The target is an archaeal protein of the ribosomal L7Ae/L30e/S12e/Gadd45 family, and the binder is a nanobody, numbered sequentially rather than by an antibody scheme. All structures and binding effects here are computed, not measured.

Target: MIDLIKEVKDTLKDGKVVLGAEQTTKLMKQGKLNKVFLSSNCKEDVQKDLQKYAKISKVKLVNLSIPNKELGIICKKPFSISMIGVLE

Starting nanobody: QVQLQESGGGLVQAGGSLRLSCAASGTIFSLLAMGWYRQAPGKERELVAGIDRDGDTYYADSVKSRFTISRDNAKNTVYLQMNSLKPEDTAVYYCAAYDPRNLRNPYWGQGTQVTVSS

Computed backbone of the complex, before any changes:
């Protein structure tokens, strides 16, 4: 069984990530990501738009079971995080 | 280039209060998410409090209800009001600023020492 929260933490330690919807969407459109982690409360319309881009760019979308505020705490950041992009 | 200057640290008796300030320059302050971190000897740096661009606040459980973070965009300054201080709050307190173009790597201040004696 994969512990997705542990995977997120390990990915953050490896350092090849971008945080937040703005940079994640930008880099996905540029074809520079291989994976995106999503918070459980990512808005439906945003999630649908991401799924379209992910198919085109062959980016894996990983839905987490935690909301954006908790993901921000896990990332030890003073803001909510709805998306984490993993760089190729 | 974002520069951060902390002030307001010092020695205080347990139960006392301090107000830390962090003045930012070199960017549009209202776009930044701001945080206060602390590091006690032999421990890892930890997030204490944060305030995003919209003014929403975040607090570590250990300081919730005792500390208040606020920002004054006209003065390019973030504050940390620390009340009911305990000896375990003793640490170097660091200001951090997050630019929306790179939320992973903040700009750091030099830190200010807070020492709470019993």
């Amino acid at each position: 069984m994969i512990d997705l929260i542990k995977e997120v933490k390990d990915t953050l330690k490896d350092g090849k990530v971008v945080l937040g919807a703005e940079q994640t969407t930008k880099l996905m459109k540029q074809g520079k990501l291989n994976k995106v982690f999503l918070s459980s409360n990512c808005k439906e319309d945003v999630q649908k738009d991401l799924q379209k881009y992910a198919k085109i760019s062959k980016v894996k979308l990983v839905n987490l079971s935690i909301p954006n505020k908790e993901l921000g705490i896990i990332c030890k950041k003073p803001f909510s995080i709805s998306m984490i992009g993993v760089l190729e | 280039q974002v520069q951060l200057q902390e002030s307001g640290g010092g020695l205080v008796q347990a139960g006392g209060s301090l107000r830390l300030s962090c003045a930012a320059s070199g960017t549009i302050f209202s776009l930044l998410a701001m945080g206060w971190y602390r590091q006690a000897p032999g421990k890892e740096r930890e997030l204490v409090a944060g305030i995003d661009r919209d003014g929403d606040t975040y607090y570590a459980d250990s300081v919730k209800s005792r500390f208040t973070i606020s920002r004054d965009n006209a003065k390019n300054t973030v504050y940390l009001q620390m009340n009911s201080l305990k000896p375990e709050d003793t640490a170097v307190y660091y200001c951090a600023a997050y630019d929306p173009r790179n939320l992973r790597n903040p700009y750091w201040g030099q830190g200010t020492q807070v020492t709470v004696s019993s």

The nanobody sits on a target loop containing Lys77, Pro78 and Phe79, contacted by binder residues Ala33, Leu47, Tyr58 and Tyr98. Its CDR3 loop also reaches the target's Val17 and Leu19 through Leu103 and Arg104. Each mutant is made from, and compared with, the best design so far, called the current lead.

## Mutant 1

Binder Tyr98 packs against the target's Lys77, Pro78 and Phe79. What does Tyr98 to Asn do?

Predicted affinity decreases, and the binder finds no reliable pose. A small polar side chain probably cannot cover this patch as the ring does.

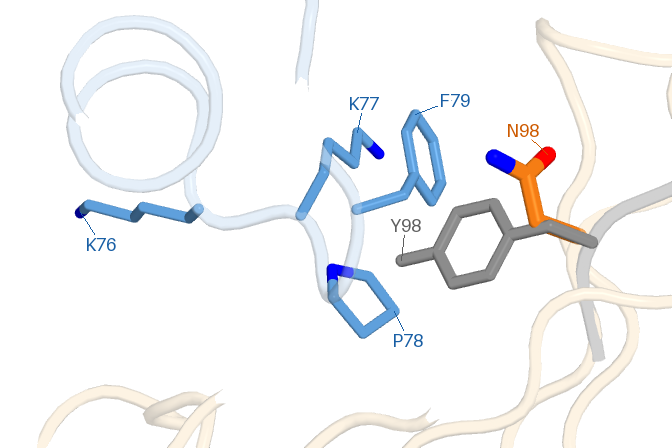
Tyr98 to Asn, overlaid on the earlier pose near target Lys77, Pro78 and Phe79, with the old side chain gray, the new one orange and the target blue. Here and below, any dashes link polar atoms that lie close in one sampled model; the text counts only contacts that most of the models share.

## Mutant 2

Binder Gly35 and Gly50 graze target Pro78, while Arg104 lies against Gly15, Val17 and Leu19 and hydrogen-bonds to Gly15 and Lys77. What follows from Gly35 to Ile, Gly50 to Ser and Arg104 to Tyr?

Computed binding goes down. The pose becomes uncertain, perhaps through crowding near Pro78, though any of the edits could be responsible.

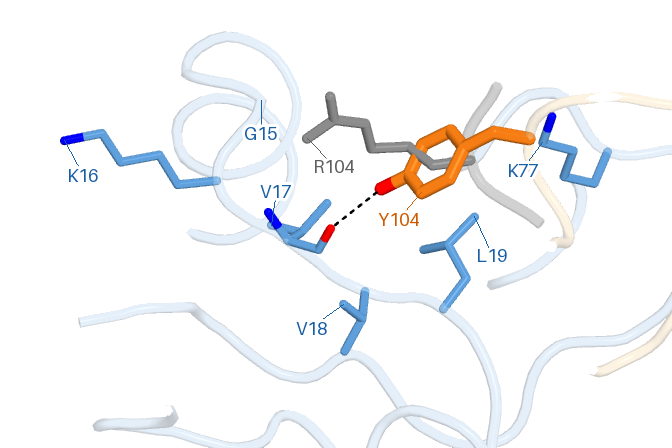
Arg104 to Tyr, near target Gly15, Val17, Leu19 and Lys77.

## Mutant 3

Binder Tyr98 covers the target loop, Pro100 brushes target Glu22 and Gln23, and Arg101 brushes Gln23. How do Tyr98 to Lys, Pro100 to Tyr and Arg101 to Lys fare?

They bring a predicted loss, with no dependable placement. Removing the ring at 98 is a plausible cause, as in the first mutant.

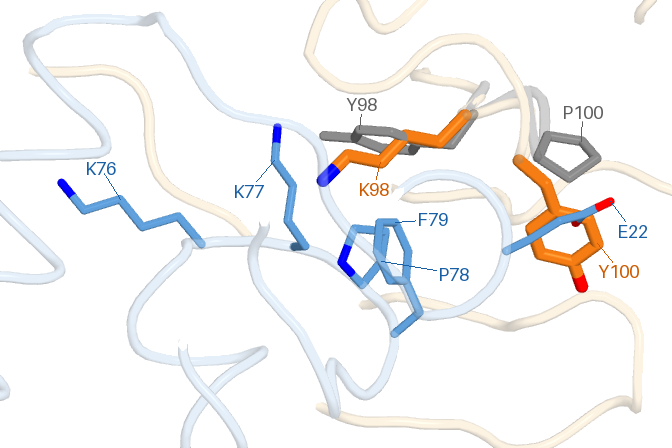
Tyr98 to Lys and Pro100 to Tyr, overlaid on the earlier pose near target Glu22 and Lys76 through Phe79.

## Mutant 4

Binder Thr57 only skims target Lys69, and Tyr98 rests on Lys77 through Phe79. What about Thr57 to Pro with Tyr98 to Leu?

The pair is predicted to destabilize the complex, and the pose is unresolved. Hydrophobicity alone may be insufficient at 98, although proline could also distort CDR2.

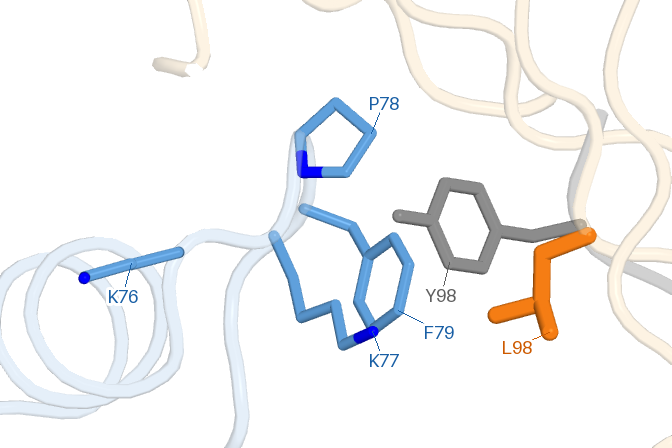
Tyr98 to Leu, overlaid on the earlier pose near target Lys76 through Phe79.

## Mutant 5

Binder Pro100 lightly meets target Glu22 and Gln23, and Arg104 spans Gly15, Val17, Leu19 and Lys77. What happens with Pro100 to Gln and Arg104 to Leu?

Predicted affinity increases, and this becomes the current lead. Leu104 gives up Gly15 but keeps the packing on Val17 and Leu19 and its backbone hydrogen bond to Lys77. Binder Leu47 gains contact with target Lys76, and binder Asp52 with Phe79. Gln100 remains peripheral, so leucine's match to a nonpolar patch is the likelier, though untested, explanation.

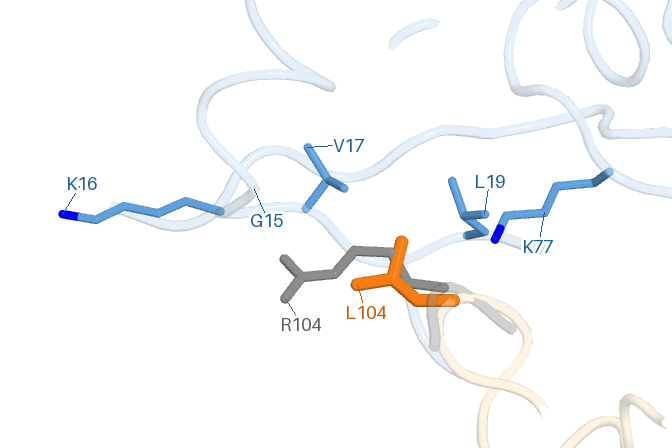
Arg104 to Leu, near target Gly15, Val17, Leu19 and Lys77.

## Mutant 6

Binder Gly35 grazes target Pro78, while Tyr58 packs on Lys69, Pro78 and Phe79 and hydrogen-bonds to Ser80. How do Gly35 to Arg and Tyr58 to Phe affect binding?

The predicted loss is large, and no trustworthy pose emerges. Arginine may not fit where glycine sat, and phenylalanine has no hydrogen-bonding group. Their effects cannot be separated.

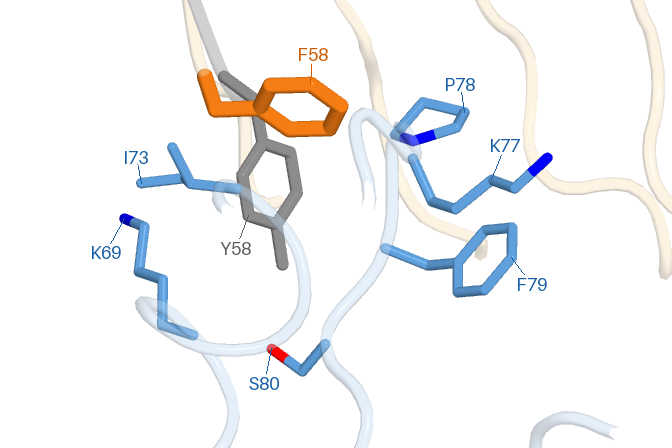
Tyr58 to Phe, overlaid on the earlier pose near target Lys69, Pro78, Phe79 and Ser80.

## Mutant 7

Binder Gly50 skims target Pro78, Tyr58 contacts Lys69 and Pro78 through Ser80, and Tyr98 covers Lys77 through Phe79, now hydrogen-bonding to Lys77. What comes of Gly50 to Ala, Tyr58 to Asn and Tyr98 to Trp?

Computed binding goes up sharply, and all three edits join the current lead. Ala50 packs on Pro78, Asn58 hydrogen-bonds to its backbone, and Trp98 covers Pro78 and Phe79. Elsewhere, binder Arg53 forms a salt bridge with target Glu22, Gln100 packs against Glu22, and the Leu103 backbone bonds to Lys77. Binder Tyr37 releases target Lys76, and Leu47 leaves Lys76 and Lys77. A snugger fit around Pro78 may explain the shared gain.

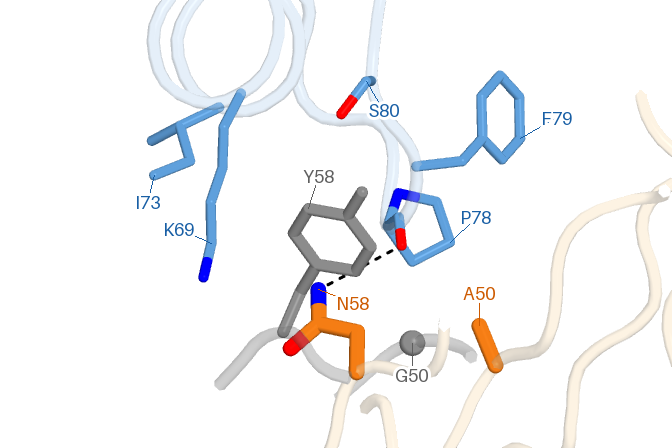
Tyr58 to Asn and Gly50 to Ala, near target Lys69, Pro78, Phe79 and Ser80.

## Mutant 8

Binder Asp52 brushes target Phe79, Arg53 pairs with Glu22, and Leu103 packs on Leu19 and Phe79 while bonding to Lys77. What do Asp52 to Glu, Arg53 to Trp and Leu103 to Asp do?

Predicted affinity decreases steeply, leaving the pose in doubt. Both removing the salt bridge and placing a charge against nonpolar residues could be costly.

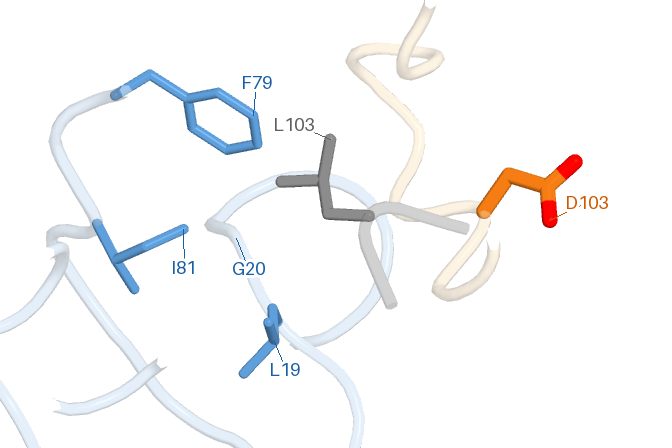
Leu103 to Asp, overlaid on the earlier pose near target Leu19, Phe79 and Ile81.

## Mutant 9

Binder Trp98 lies on target Pro78 and Phe79, and Leu103 on Leu19 and Phe79. What is the effect of Trp98 to Phe with Leu103 to Ile?

They are predicted to destabilize the complex greatly, and no convincing pose remains. Both edits keep nonpolar character, suggesting that size or shape matters at one or both positions.

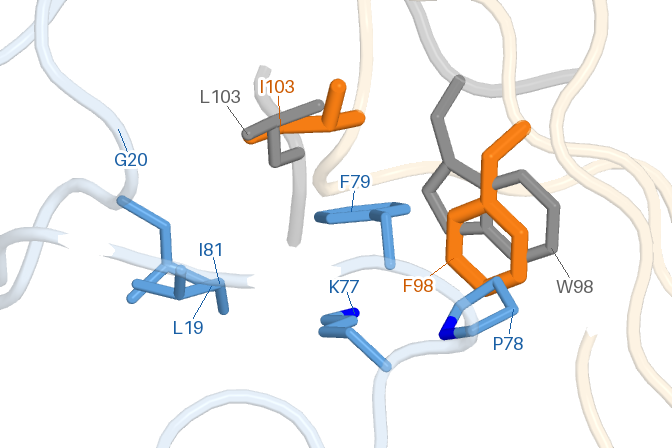
Leu103 to Ile and Trp98 to Phe, near target Leu19, Pro78 and Phe79.

## Mutant 10

Binder Leu104 packs on target Val17 and Leu19, its backbone bonded to Lys77. How does Leu104 to Asn compare?

Computed binding goes down. Asn104 keeps the Leu19 and Lys77 contacts but trades packing on Val17 for a hydrogen bond to its backbone. That bond apparently does not repay the lost nonpolar contact.

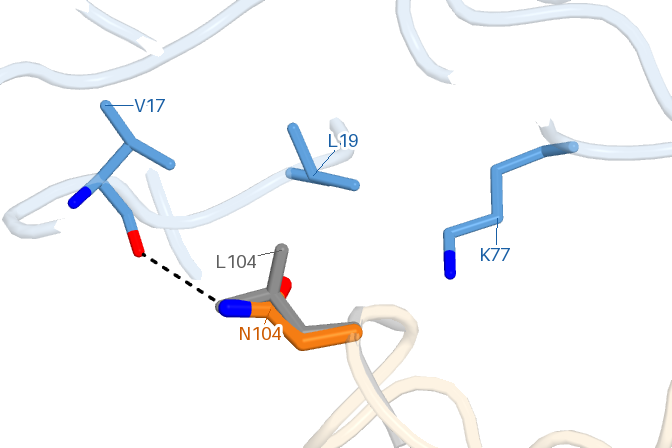
Leu104 to Asn, near target Val17, Leu19 and Lys77.

## Mutant 11

Binder Arg101 skims target Gln23, while Leu103 and Leu104 together cover Val17, Leu19 and Phe79 and bond to Lys77. What results from Arg101 to Leu, Leu103 to Asn and Leu104 to Ile?

A large predicted loss follows, without a credible pose. Disturbing both leucines probably spoils their packing, though no edit is isolated.

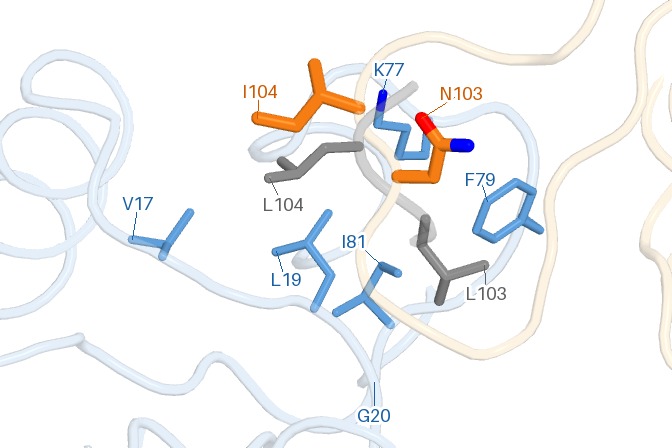
Leu103 to Asn and Leu104 to Ile, overlaid on the earlier pose near target Val17, Leu19 and Phe79.

## Mutant 12

Binder Ala33 packs on target Phe79, Ala50 on Pro78, and Leu104 on Val17 and Leu19. What about Ala33 to Ser, Ala50 to Gly and Leu104 to Phe?

Predicted affinity decreases greatly. The pose shifts, bringing binder Trp98 against target Lys77. Ser33 and Phe104 keep their predecessors' partners, but Gly50 hardly reaches Pro78. The missing methyl group or the bulkier 104 may unsettle the fit.

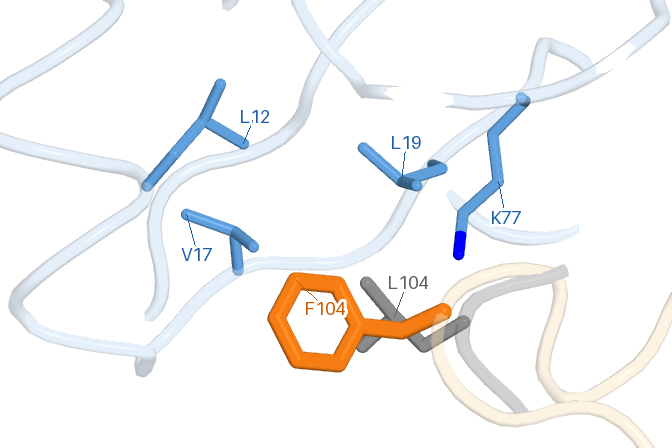
Leu104 to Phe, near target Leu12, Val17, Leu19 and Lys77.

## Mutant 13

Binder Arg53 pairs with target Glu22, Trp98 covers Pro78 and Phe79, and Arg101 grazes Gln23. How do Arg53 to Asn, Trp98 to Tyr and Arg101 to Lys fare?

Computed binding goes down sharply. Tyr98 and Lys101 keep the same partners, while Asn53 makes no lasting contact. The lost salt bridge and the smaller ring may both contribute.

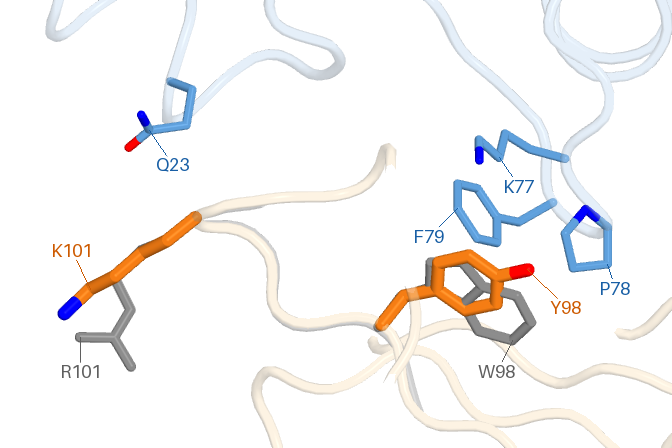
Trp98 to Tyr and Arg101 to Lys, near target Gln23, Pro78 and Phe79.

## Mutant 14

Binder Ala33 rests against target Phe79. What does Ala33 to Asn do?

It is predicted to stabilize the complex and becomes the current lead. Asn33 still packs on Phe79, with no new partner to explain the gain. Its modestly larger side chain may fill the space better.

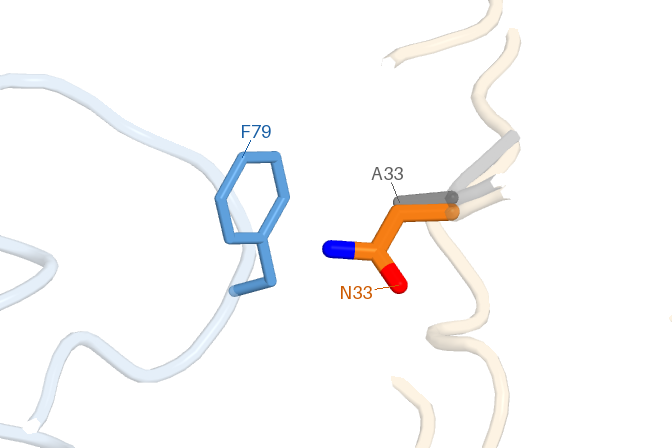
Ala33 to Asn, beside target Phe79.

## Mutant 15

Binder Asn33 sits against target Phe79. What follows from Asn33 to Phe?

The result is a predicted loss. Phe33 also packs on Phe79, so the contacts leave the cause open, but the ring may be too bulky here.

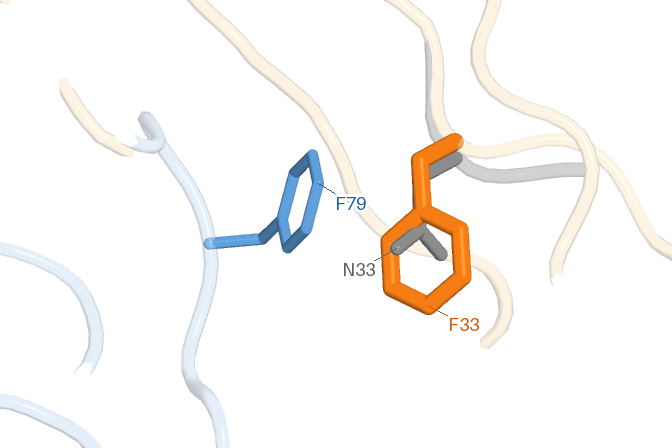
Asn33 to Phe, beside target Phe79.

## Mutant 16

Binder Trp98 packs on target Pro78 and Phe79. How does Trp98 to Tyr compare?

Predicted affinity decreases. Tyr98 touches the same residues, so tryptophan's advantage probably lies in its broader ring surface. This isolated edit suggests that Trp98 contributes to the gain in mutant 7.

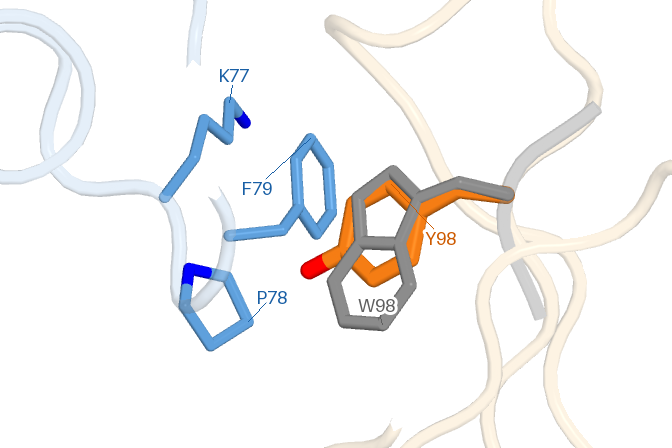
Trp98 to Tyr, near target Lys77, Pro78 and Phe79.

## The resulting design

Mutant 14 is the best overall, carrying Asn33, Ala50, Asn58, Trp98, Gln100 and Leu104. Its predicted binding is far better than the starting design's, and its interface is modelled with confidence.

Final nanobody: QVQLQESGGGLVQAGGSLRLSCAASGTIFSLLNMGWYRQAPGKERELVAAIDRDGDTNYADSVKSRFTISRDNAKNTVYLQMNSLKPEDTAVYYCAAWDQRNLLNPYWGQGTQVTVSS

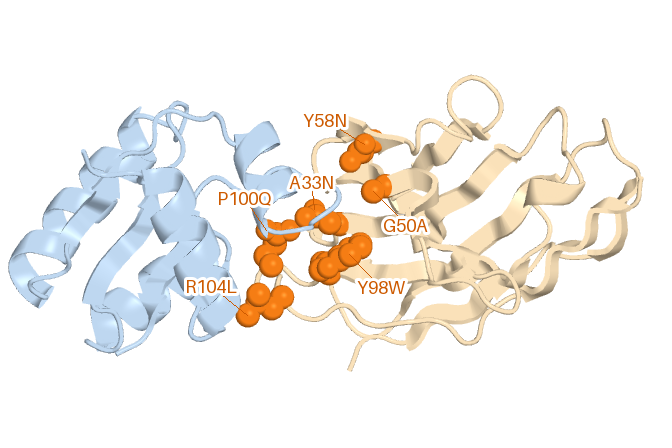
The final complex, with the target pale blue, the binder pale orange and side chains that differ from the start as orange spheres.

The predictions favor a binder that closely surrounds the target's Pro78 and Phe79. Single edits support tryptophan's broad ring at binder position 98 and the modestly sized asparagine at 33. Ala50 packing on Pro78 and Asn58 bonding to its backbone also belong to the favored arrangement, though neither is tested alone.

At the target's Val17 and Leu19, the predictions favor nonpolar packing, with binder Leu104 covering both while its backbone bonds to Lys77, and Leu103 bridging Leu19 and Phe79. Binder Gln100 packs on target Glu22. Binder Arg53 may be worth keeping, although its salt bridge is not among the final model's contacts.

The predictions disfavor smaller side chains at binder position 98, phenylalanine at 33 and asparagine at 104. Bulk at 35 and replacements for Leu103 also accompany predicted losses, but only in combination with other edits.